# Side-chain mutations in a minibinder against a TetR-type protein

The target was an HTH tetR-type domain-containing protein from Pseudomonadota.

Target sequence: MQAKEVTGKAAGVRSGKGAQRAVETSKRERVLDVAERLFAEGGFDGVSMRDIAAAAEVGLPLIVYHFETKMGLYRALFERRKTVLDTRLGLLREPVAAGEDPLEHIVRAFVLPVMQIQNTESGLAYAKLVAREASDPREVERGIVAAYFDPFAAEFIGAIRKTLPGHSANYAHWAYLFAVGALVMSVFDSRIERISGGKVKAGALKRKAEHLVTFITAGIRAGATADERTSAG

Starting binder sequence: HHFSPEELQKVIDEIKDLYRRYAKKMKKADDDDDDKKEKIIKDFWEELEEIFDEHDEEIDELLESDDKDFSFSDIFKLLD

The predicted pose of the binder on its target:
Amino acid sequence: MQAKEVTGKAAGVRSGKGAQRAVETSKRERVLDVAERLFAEGGFDGVSMRDIAAAAEVGLPLIVYHFETKMGLYRALFERRKTVLDTRLGLLREPVAAGEDPLEHIVRAFVLPVMQIQNTESGLAYAKLVAREASDPREVERGIVAAYFDPFAAEFIGAIRKTLPGHSANYAHWAYLFAVGALVMSVFDSRIERISGGKVKAGALKRKAEHLVTFITAGIRAGATADERTSAG
Amino acid sequence: HHFSPEELQKVIDEIKDLYRRYAKKMKKADDDDDDKKEKIIKDFWEELEEIFDEHDEEIDELLESDDKDFSFSDIFKLLD
Repeated sequence: MQAKEVTGKAAGVRSGKGAQRAVETSKRERVLDVAERLFAEGGFDGVSMRDIAAAAEVGLPLIVYHFETKMGLYRALFERRKTVLDTRLGLLREPVAAGEDPLEHIVRAFVLPVMQIQNTESGLAYAKLVAREASDPREVERGIVAAYFDPFAAEFIGAIRKTLPGHSANYAHWAYLFAVGALVMSVFDSRIERISGGKVKAGALKRKAEHLVTFITAGIRAGATADERTSAG
Repeated sequence: HHFSPEELQKVIDEIKDLYRRYAKKMKKADDDDDDKKEKIIKDFWEELEEIFDEHDEEIDELLESDDKDFSFSDIFKLLD
């Protein structure tokens, strides 16, 4: 009793500015984690700040203090996850190994980090959130894709174009668009396990990633060949 | 949509009045009395939550508004 009482009393009695700021930071991160999960499942329009406050077990004014608006909170989710985009860009910029297909290198940089983050519940929620935002017809109203993903897209499109000598920049844009579509659908799709009668497991992320890289790489290359023929005609 | 500017202003004024009372209490507290300051801050957040709950529809309209004349951030910056 005496040793625990002394230790607990010393730790529990002193409240300083540092301890209060640490608790507020913990609540801020809890709000972000809860919001990420809720928005991933319900979308921007399907979730209120009051829903988030209830699920995070904080008062609504605390959320307003940190984020001001639902849009501010939503934007903060993408801001804190910029490191995922940085990882994908970092892999893109690595030198292509001798004997490695330069186009496949680009597609692996695009796909693999998104598959890897799905190994945790938190990363899966983020992947679903991005996929939902990227495919939402109303995304232009929120400006998230423009702010966070358009610069990323420009770098990937530029890299794709360089692997396809003699092709117009227009096809590289289409190739990127279709790659996004394939990746987005791969994140959302839980139906393949049902459709296959349980033979295909939705959680087989490594195998899904390998199939997706092969599919996208082959599709971009085949489309480039087809585009060259019509442009030469 | 549901509330006149006067109705929304009454809620804003209530929040500002709460902040004025909070600021006055913090000013009167001794700089070294962390326990008293902590209680004042805790009471402020509890009372602010009560205002948000009591006027939930007005608060929701204020939070959805792009009205440049009001920002919660202007009030909350004074807590830093």

None of the binders was made or assayed, and all structures and binding effects described here are computed predictions.

## 1. Ile59→Thr, Phe72→Tyr and Phe76→Leu

Together, Ile59→Thr, Phe72→Tyr and Phe76→Leu weakened predicted binding relative to the starting design. In the binder's third helix, Thr59 formed a hydrogen bond to target Arg50, which isoleucine had only grazed. In the fourth helix, Tyr72 preserved the packing against target Val64, whereas Leu76 lost that residue and retained only target Tyr65. Binder Asp60 and Glu64 gained packing against target Arg50 and Lys70, respectively. The reduced hydrophobic coverage may have outweighed these gains, although no mutation could be blamed individually.

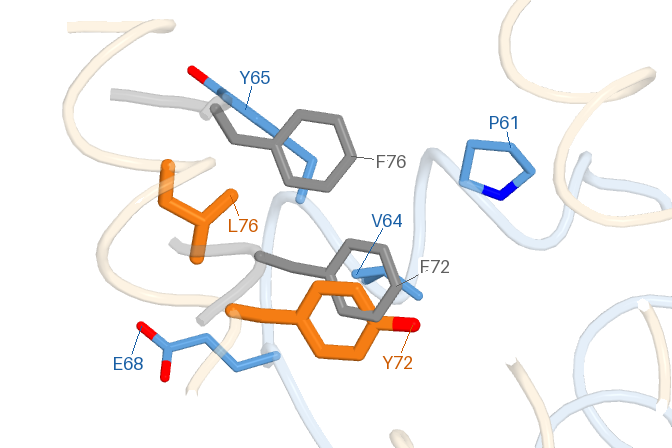
Phe76→Leu and Phe72→Tyr near target Pro61, Val64, Tyr65 and Glu68, with old side chains in gray, new ones in orange and target residues in blue. Dashes in these pictures mark polar contacts in a single prediction; a bond that most other predictions lack is treated as absent in the text.

## 2. Glu49→Gln

The Glu49→Gln substitution enhanced predicted affinity, and this variant became the current lead. Both side chains packed against target Pro61 from the binder's second helix. Binder Leu79 gained packing on target Tyr65, while binder Asp80 lost its hydrogen bond to that tyrosine. Glutamine has the reach of glutamate without the charge, which plausibly made it less costly to place against a nonpolar proline ring.

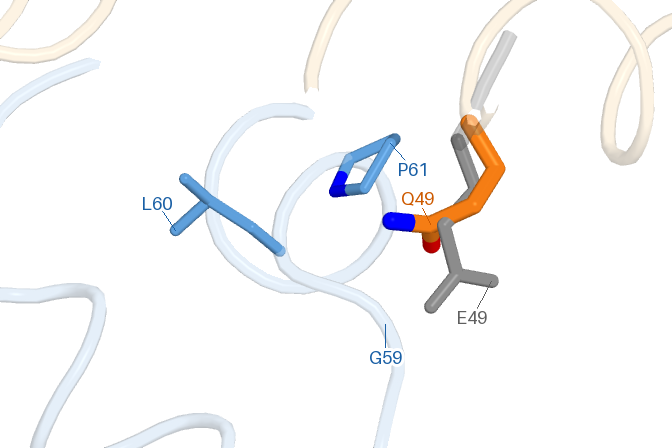
Glu49→Gln beside target Gly59, Leu60 and Pro61.

## 3. Trp45→Phe, Glu46→Asp and Ser73→Ala

With Trp45→Phe, Glu46→Asp and Ser73→Ala, modelled binding deteriorated relative to the current lead. The binder shifted on the target, and Phe45, in the second helix, kept target Pro61 and Tyr65 but lost the contact tryptophan had made with Leu62. Ala73, in the fourth helix, packed against target Glu68 in place of serine's hydrogen bond. Position 46 made no stable contact with either side chain, though aspartate is generally less favorable in a helix. These effects could not be separated.

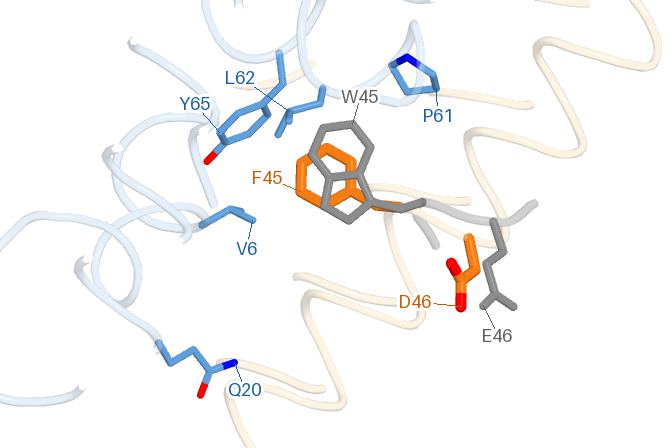
Trp45→Phe and Glu46→Asp with target Val6, Gln20, Pro61, Leu62 and Tyr65.

## 4. Asp60→Glu

Asp60→Glu greatly weakened predicted binding. From the third helix, aspartate had packed against target Arg50 and formed a salt bridge with it. Glutamate did neither and merely brushed target Ser48. Because the charge was conserved, the likely cause was geometric: an extra methylene carried the carboxylate out of register with the arginine.

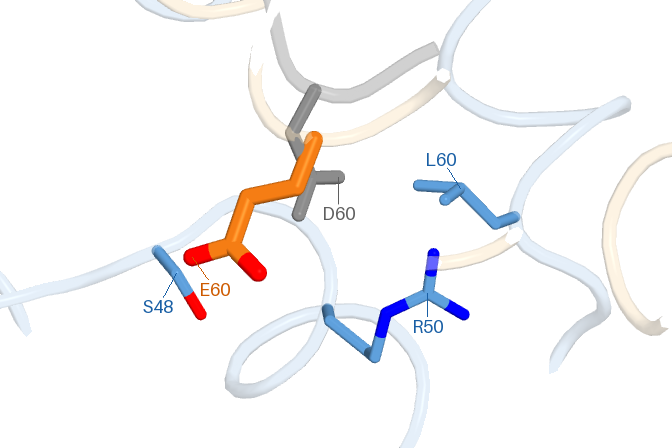
Asp60→Glu with target Ser48, Arg50 and Leu60.

## 5. Phe76→Val

The Phe76→Val substitution reduced computed affinity. Phenylalanine had spanned target Val64 and Tyr65, whereas valine reached only Tyr65, and the binding orientation changed. The small, branched side chain was probably unable to cover this hydrophobic surface.

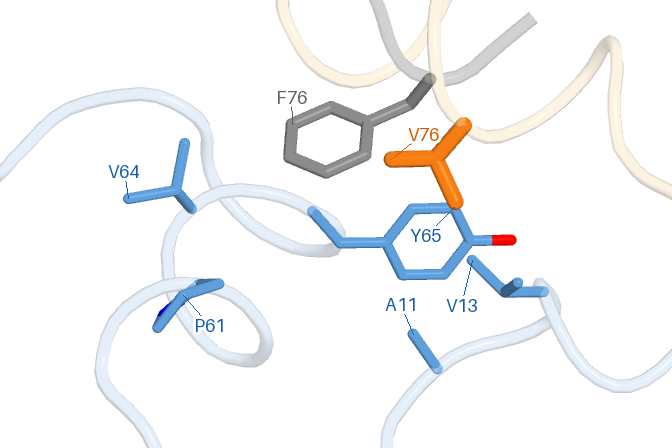
Phe76→Val with target Ala11, Val13, Pro61, Val64 and Tyr65.

## 6. Ile41→Phe

On introducing Ile41→Phe, predicted binding fell below that of the current lead. Ile41, in the second helix, had no persistent target contact, and phenylalanine made only a glancing one with target Glu24. Binder Asp80 recovered its hydrogen bond to target Tyr65. The contacts did not account for the decline.

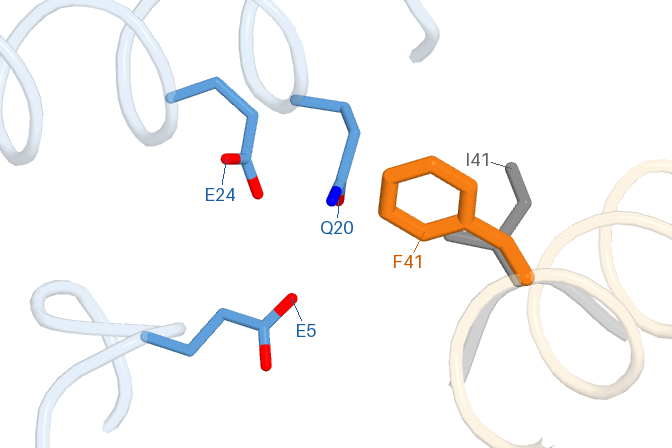
Ile41→Phe with target Glu5, Gln20 and Glu24.

## 7. Phe76→Met

Phe76→Met weakened modelled binding. Methionine retained target Tyr65 but lost Val64, and the binder was displaced. Leucine and valine had lost the same contact, suggesting that this site needed the breadth of an aromatic ring as well as hydrophobicity.

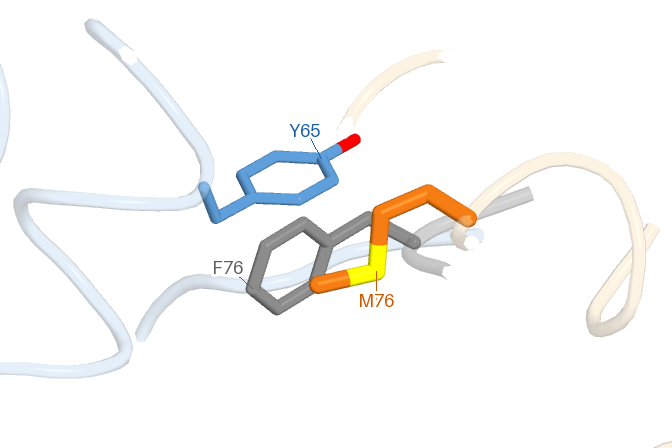
Phe76→Met beside target Tyr65, with the previous binder superimposed on the new pose.

## 8. Gln49→Thr

The Gln49→Thr substitution lowered predicted affinity. Threonine still packed against target Pro61, and the hydrogen bond from binder Asp80 to target Tyr65 returned, so the contacts offered no clear explanation. Threonine is shorter than glutamine and β-branched, and may have suited the helix less well.

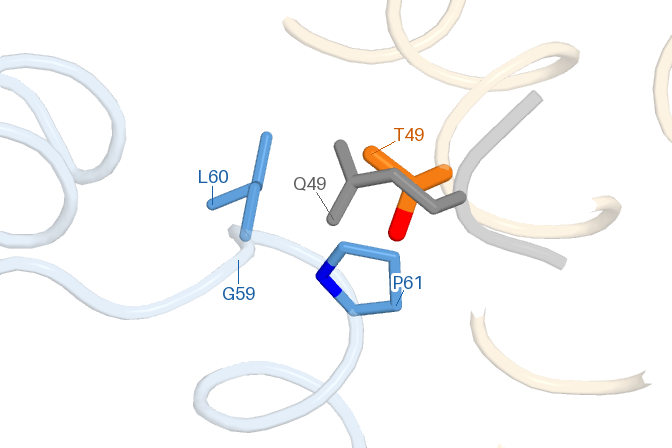
Gln49→Thr beside target Gly59, Leu60 and Pro61.

## 9. Gln49→Ile

With Gln49→Ile, computed binding deteriorated relative to the current lead. Isoleucine packed against target Gly59 as well as Pro61, but binder Leu63 lost its packing on target Met49. Taken with the glutamate and threonine results, this suggested that position 49 preferred a long, neutral, polar side chain.

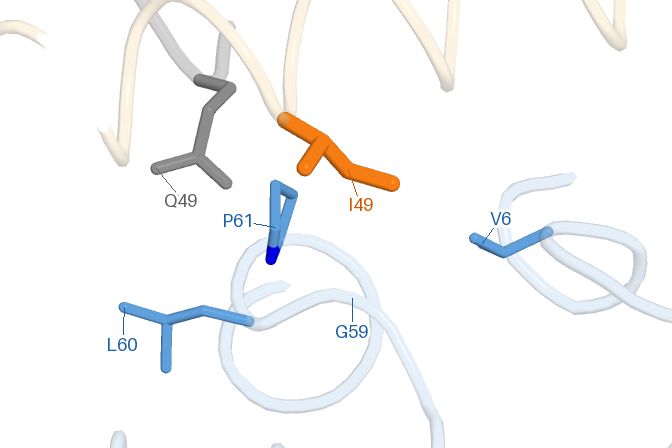
Gln49→Ile with target Val6, Gly59, Leu60 and Pro61.

## 10. Glu38→Gln, Asp53→Glu and Phe72→Tyr

The combination of Glu38→Gln, Asp53→Glu and Phe72→Tyr weakened predicted binding. In the second helix, position 38 remained in marginal contact with target Gly16, while Glu53 lost the light contact that aspartate had with target Arg50 in the current lead. Tyr72 added packing on target Glu68 to that on Val64, and binder Asp80 gained a backbone hydrogen bond with target Arg21. Withdrawal of an acidic group from Arg50 may have contributed, but no mutation was tested alone.

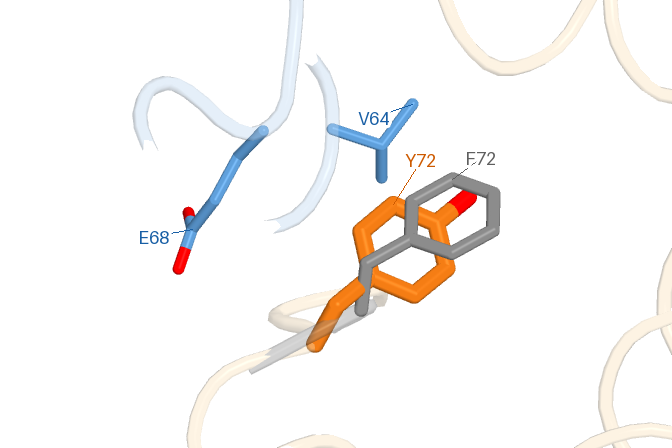
Phe72→Tyr beside target Val64 and Glu68.

## 11. Ile59→Leu

The Ile59→Leu substitution was approximately neutral with respect to predicted affinity, and it was not retained. Isoleucine had lightly contacted target Arg50 and Leu60, and leucine grazed only Arg50. Exchanging isomers at this peripheral position apparently mattered little.

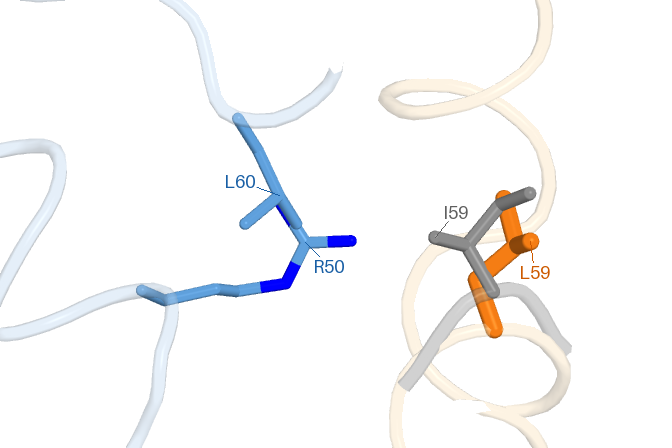
Ile59→Leu beside target Arg50 and Leu60.

## 12. Ile59→Val

With Ile59→Val, modelled binding improved, and the variant became the current lead, carrying Gln49 with it. Valine made the same light contacts with target Arg50 and Leu60, so the gain had no evident source at the interface. A smaller hydrophobic side chain may simply have fitted more easily than isoleucine or leucine.

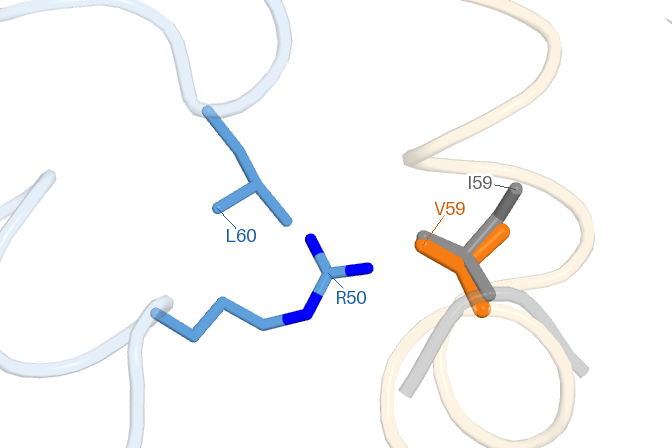
Ile59→Val beside target Arg50 and Leu60.

## 13. Asp56→Phe

Asp56→Phe weakened predicted binding. Asp56, in the third helix, had been linked to target Arg50 through a backbone hydrogen bond. Phenylalanine replaced this with packing, and binder Asp60 lost its own packing against the arginine. The ring probably disturbed an acidic environment well suited to that positive charge.

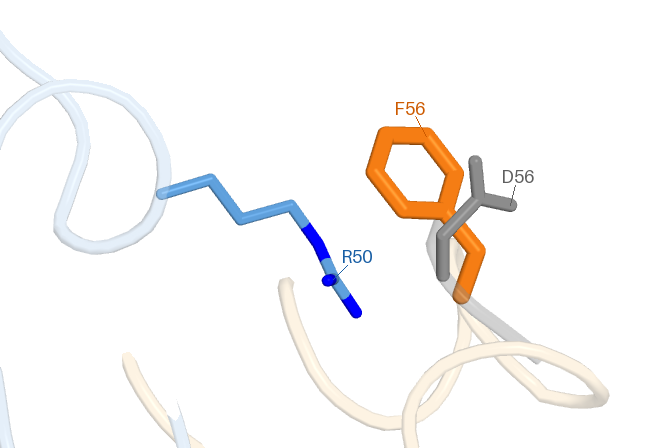
Asp56→Phe beside target Arg50.

## 14. Leu63→Gln

The Leu63→Gln substitution sharply reduced computed affinity. From the third helix, leucine had packed against target Met49, Leu60 and Val64. Glutamine kept only Met49 among these, although the main-chain hydrogen bond with target Lys70 survived. The binder also moved, and its Phe52 lost a backbone hydrogen bond with target Arg50. A polar amide was presumably a poor match for this hydrophobic cluster.

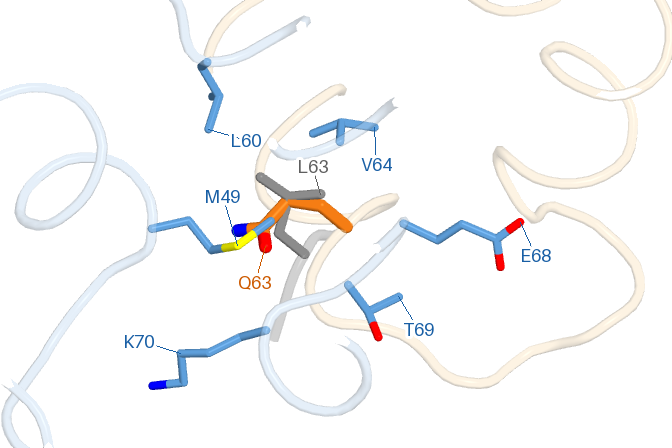
Leu63→Gln with target Met49, Leu60, Val64, Glu68, Thr69 and Lys70.

## 15. Trp45→Phe, Phe52→Met and Ser73→Ala

With Trp45→Phe, Phe52→Met and Ser73→Ala, predicted binding improved on the current lead, and these mutations were retained. Phe45 preserved packing on target Pro61, Leu62 and Tyr65, and Ala73 again traded a hydrogen bond for packing on target Glu68. Met52, in the second helix, kept the backbone hydrogen bond with target Arg50 and the packing on Leu60, Pro61 and Val64. Binder Gln49 gained a hydrogen bond to the backbone of target Leu60.

Flexible methionine may have allowed a closer fit. However, variant 3, which shared Phe45 and Ala73, also differed at positions 46 and 59, so the credit could not be assigned to Met52 alone.

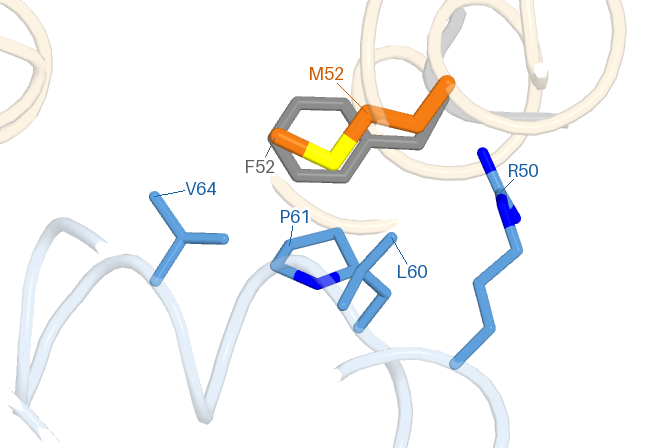
Phe52→Met with target Arg50, Leu60, Pro61 and Val64.

## The final design and the preferences of the target

The best design overall combined Trp45→Phe, Glu49→Gln, Phe52→Met, Ile59→Val and Ser73→Ala. It was predicted to bind far better than the starting design, and its interface was modelled with confidence.

Final binder sequence: HHFSPEELQKVIDEIKDLYRRYAKKMKKADDDDDDKKEKIIKDFFEELQEIMDEHDEEVDELLESDDKDFSFADIFKLLD

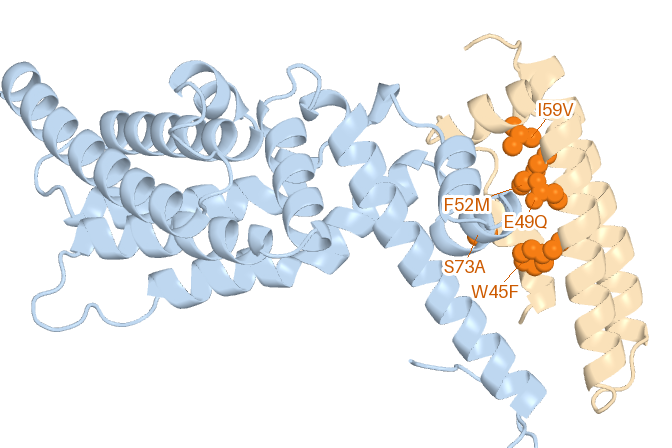
The final complex, with the target in pale blue, the binder in pale orange and side chains that differ from the start as orange spheres.

The predictions favored hydrophobic coverage of target Met49, Leu60, Pro61, Leu62, Val64 and Tyr65, supplied by binder Phe45, Leu48, Met52, Leu63, Phe72, Phe76 and Leu79. The clearest preferences were a nonpolar side chain at position 63 and an aromatic ring at position 76. Around this patch, binder Asp53 and Asp60 formed salt bridges with target Arg50, and binder Glu64 formed one with target Lys70. Neutral glutamine was preferred at binder position 49 and valine at 59, while alanine was accommodated at 73.

The predictions disfavored lengthening binder Asp60, making position 63 polar, replacing Phe76 with an aliphatic residue, placing charged or β-branched side chains at 49, and introducing phenylalanine at 41 or 56.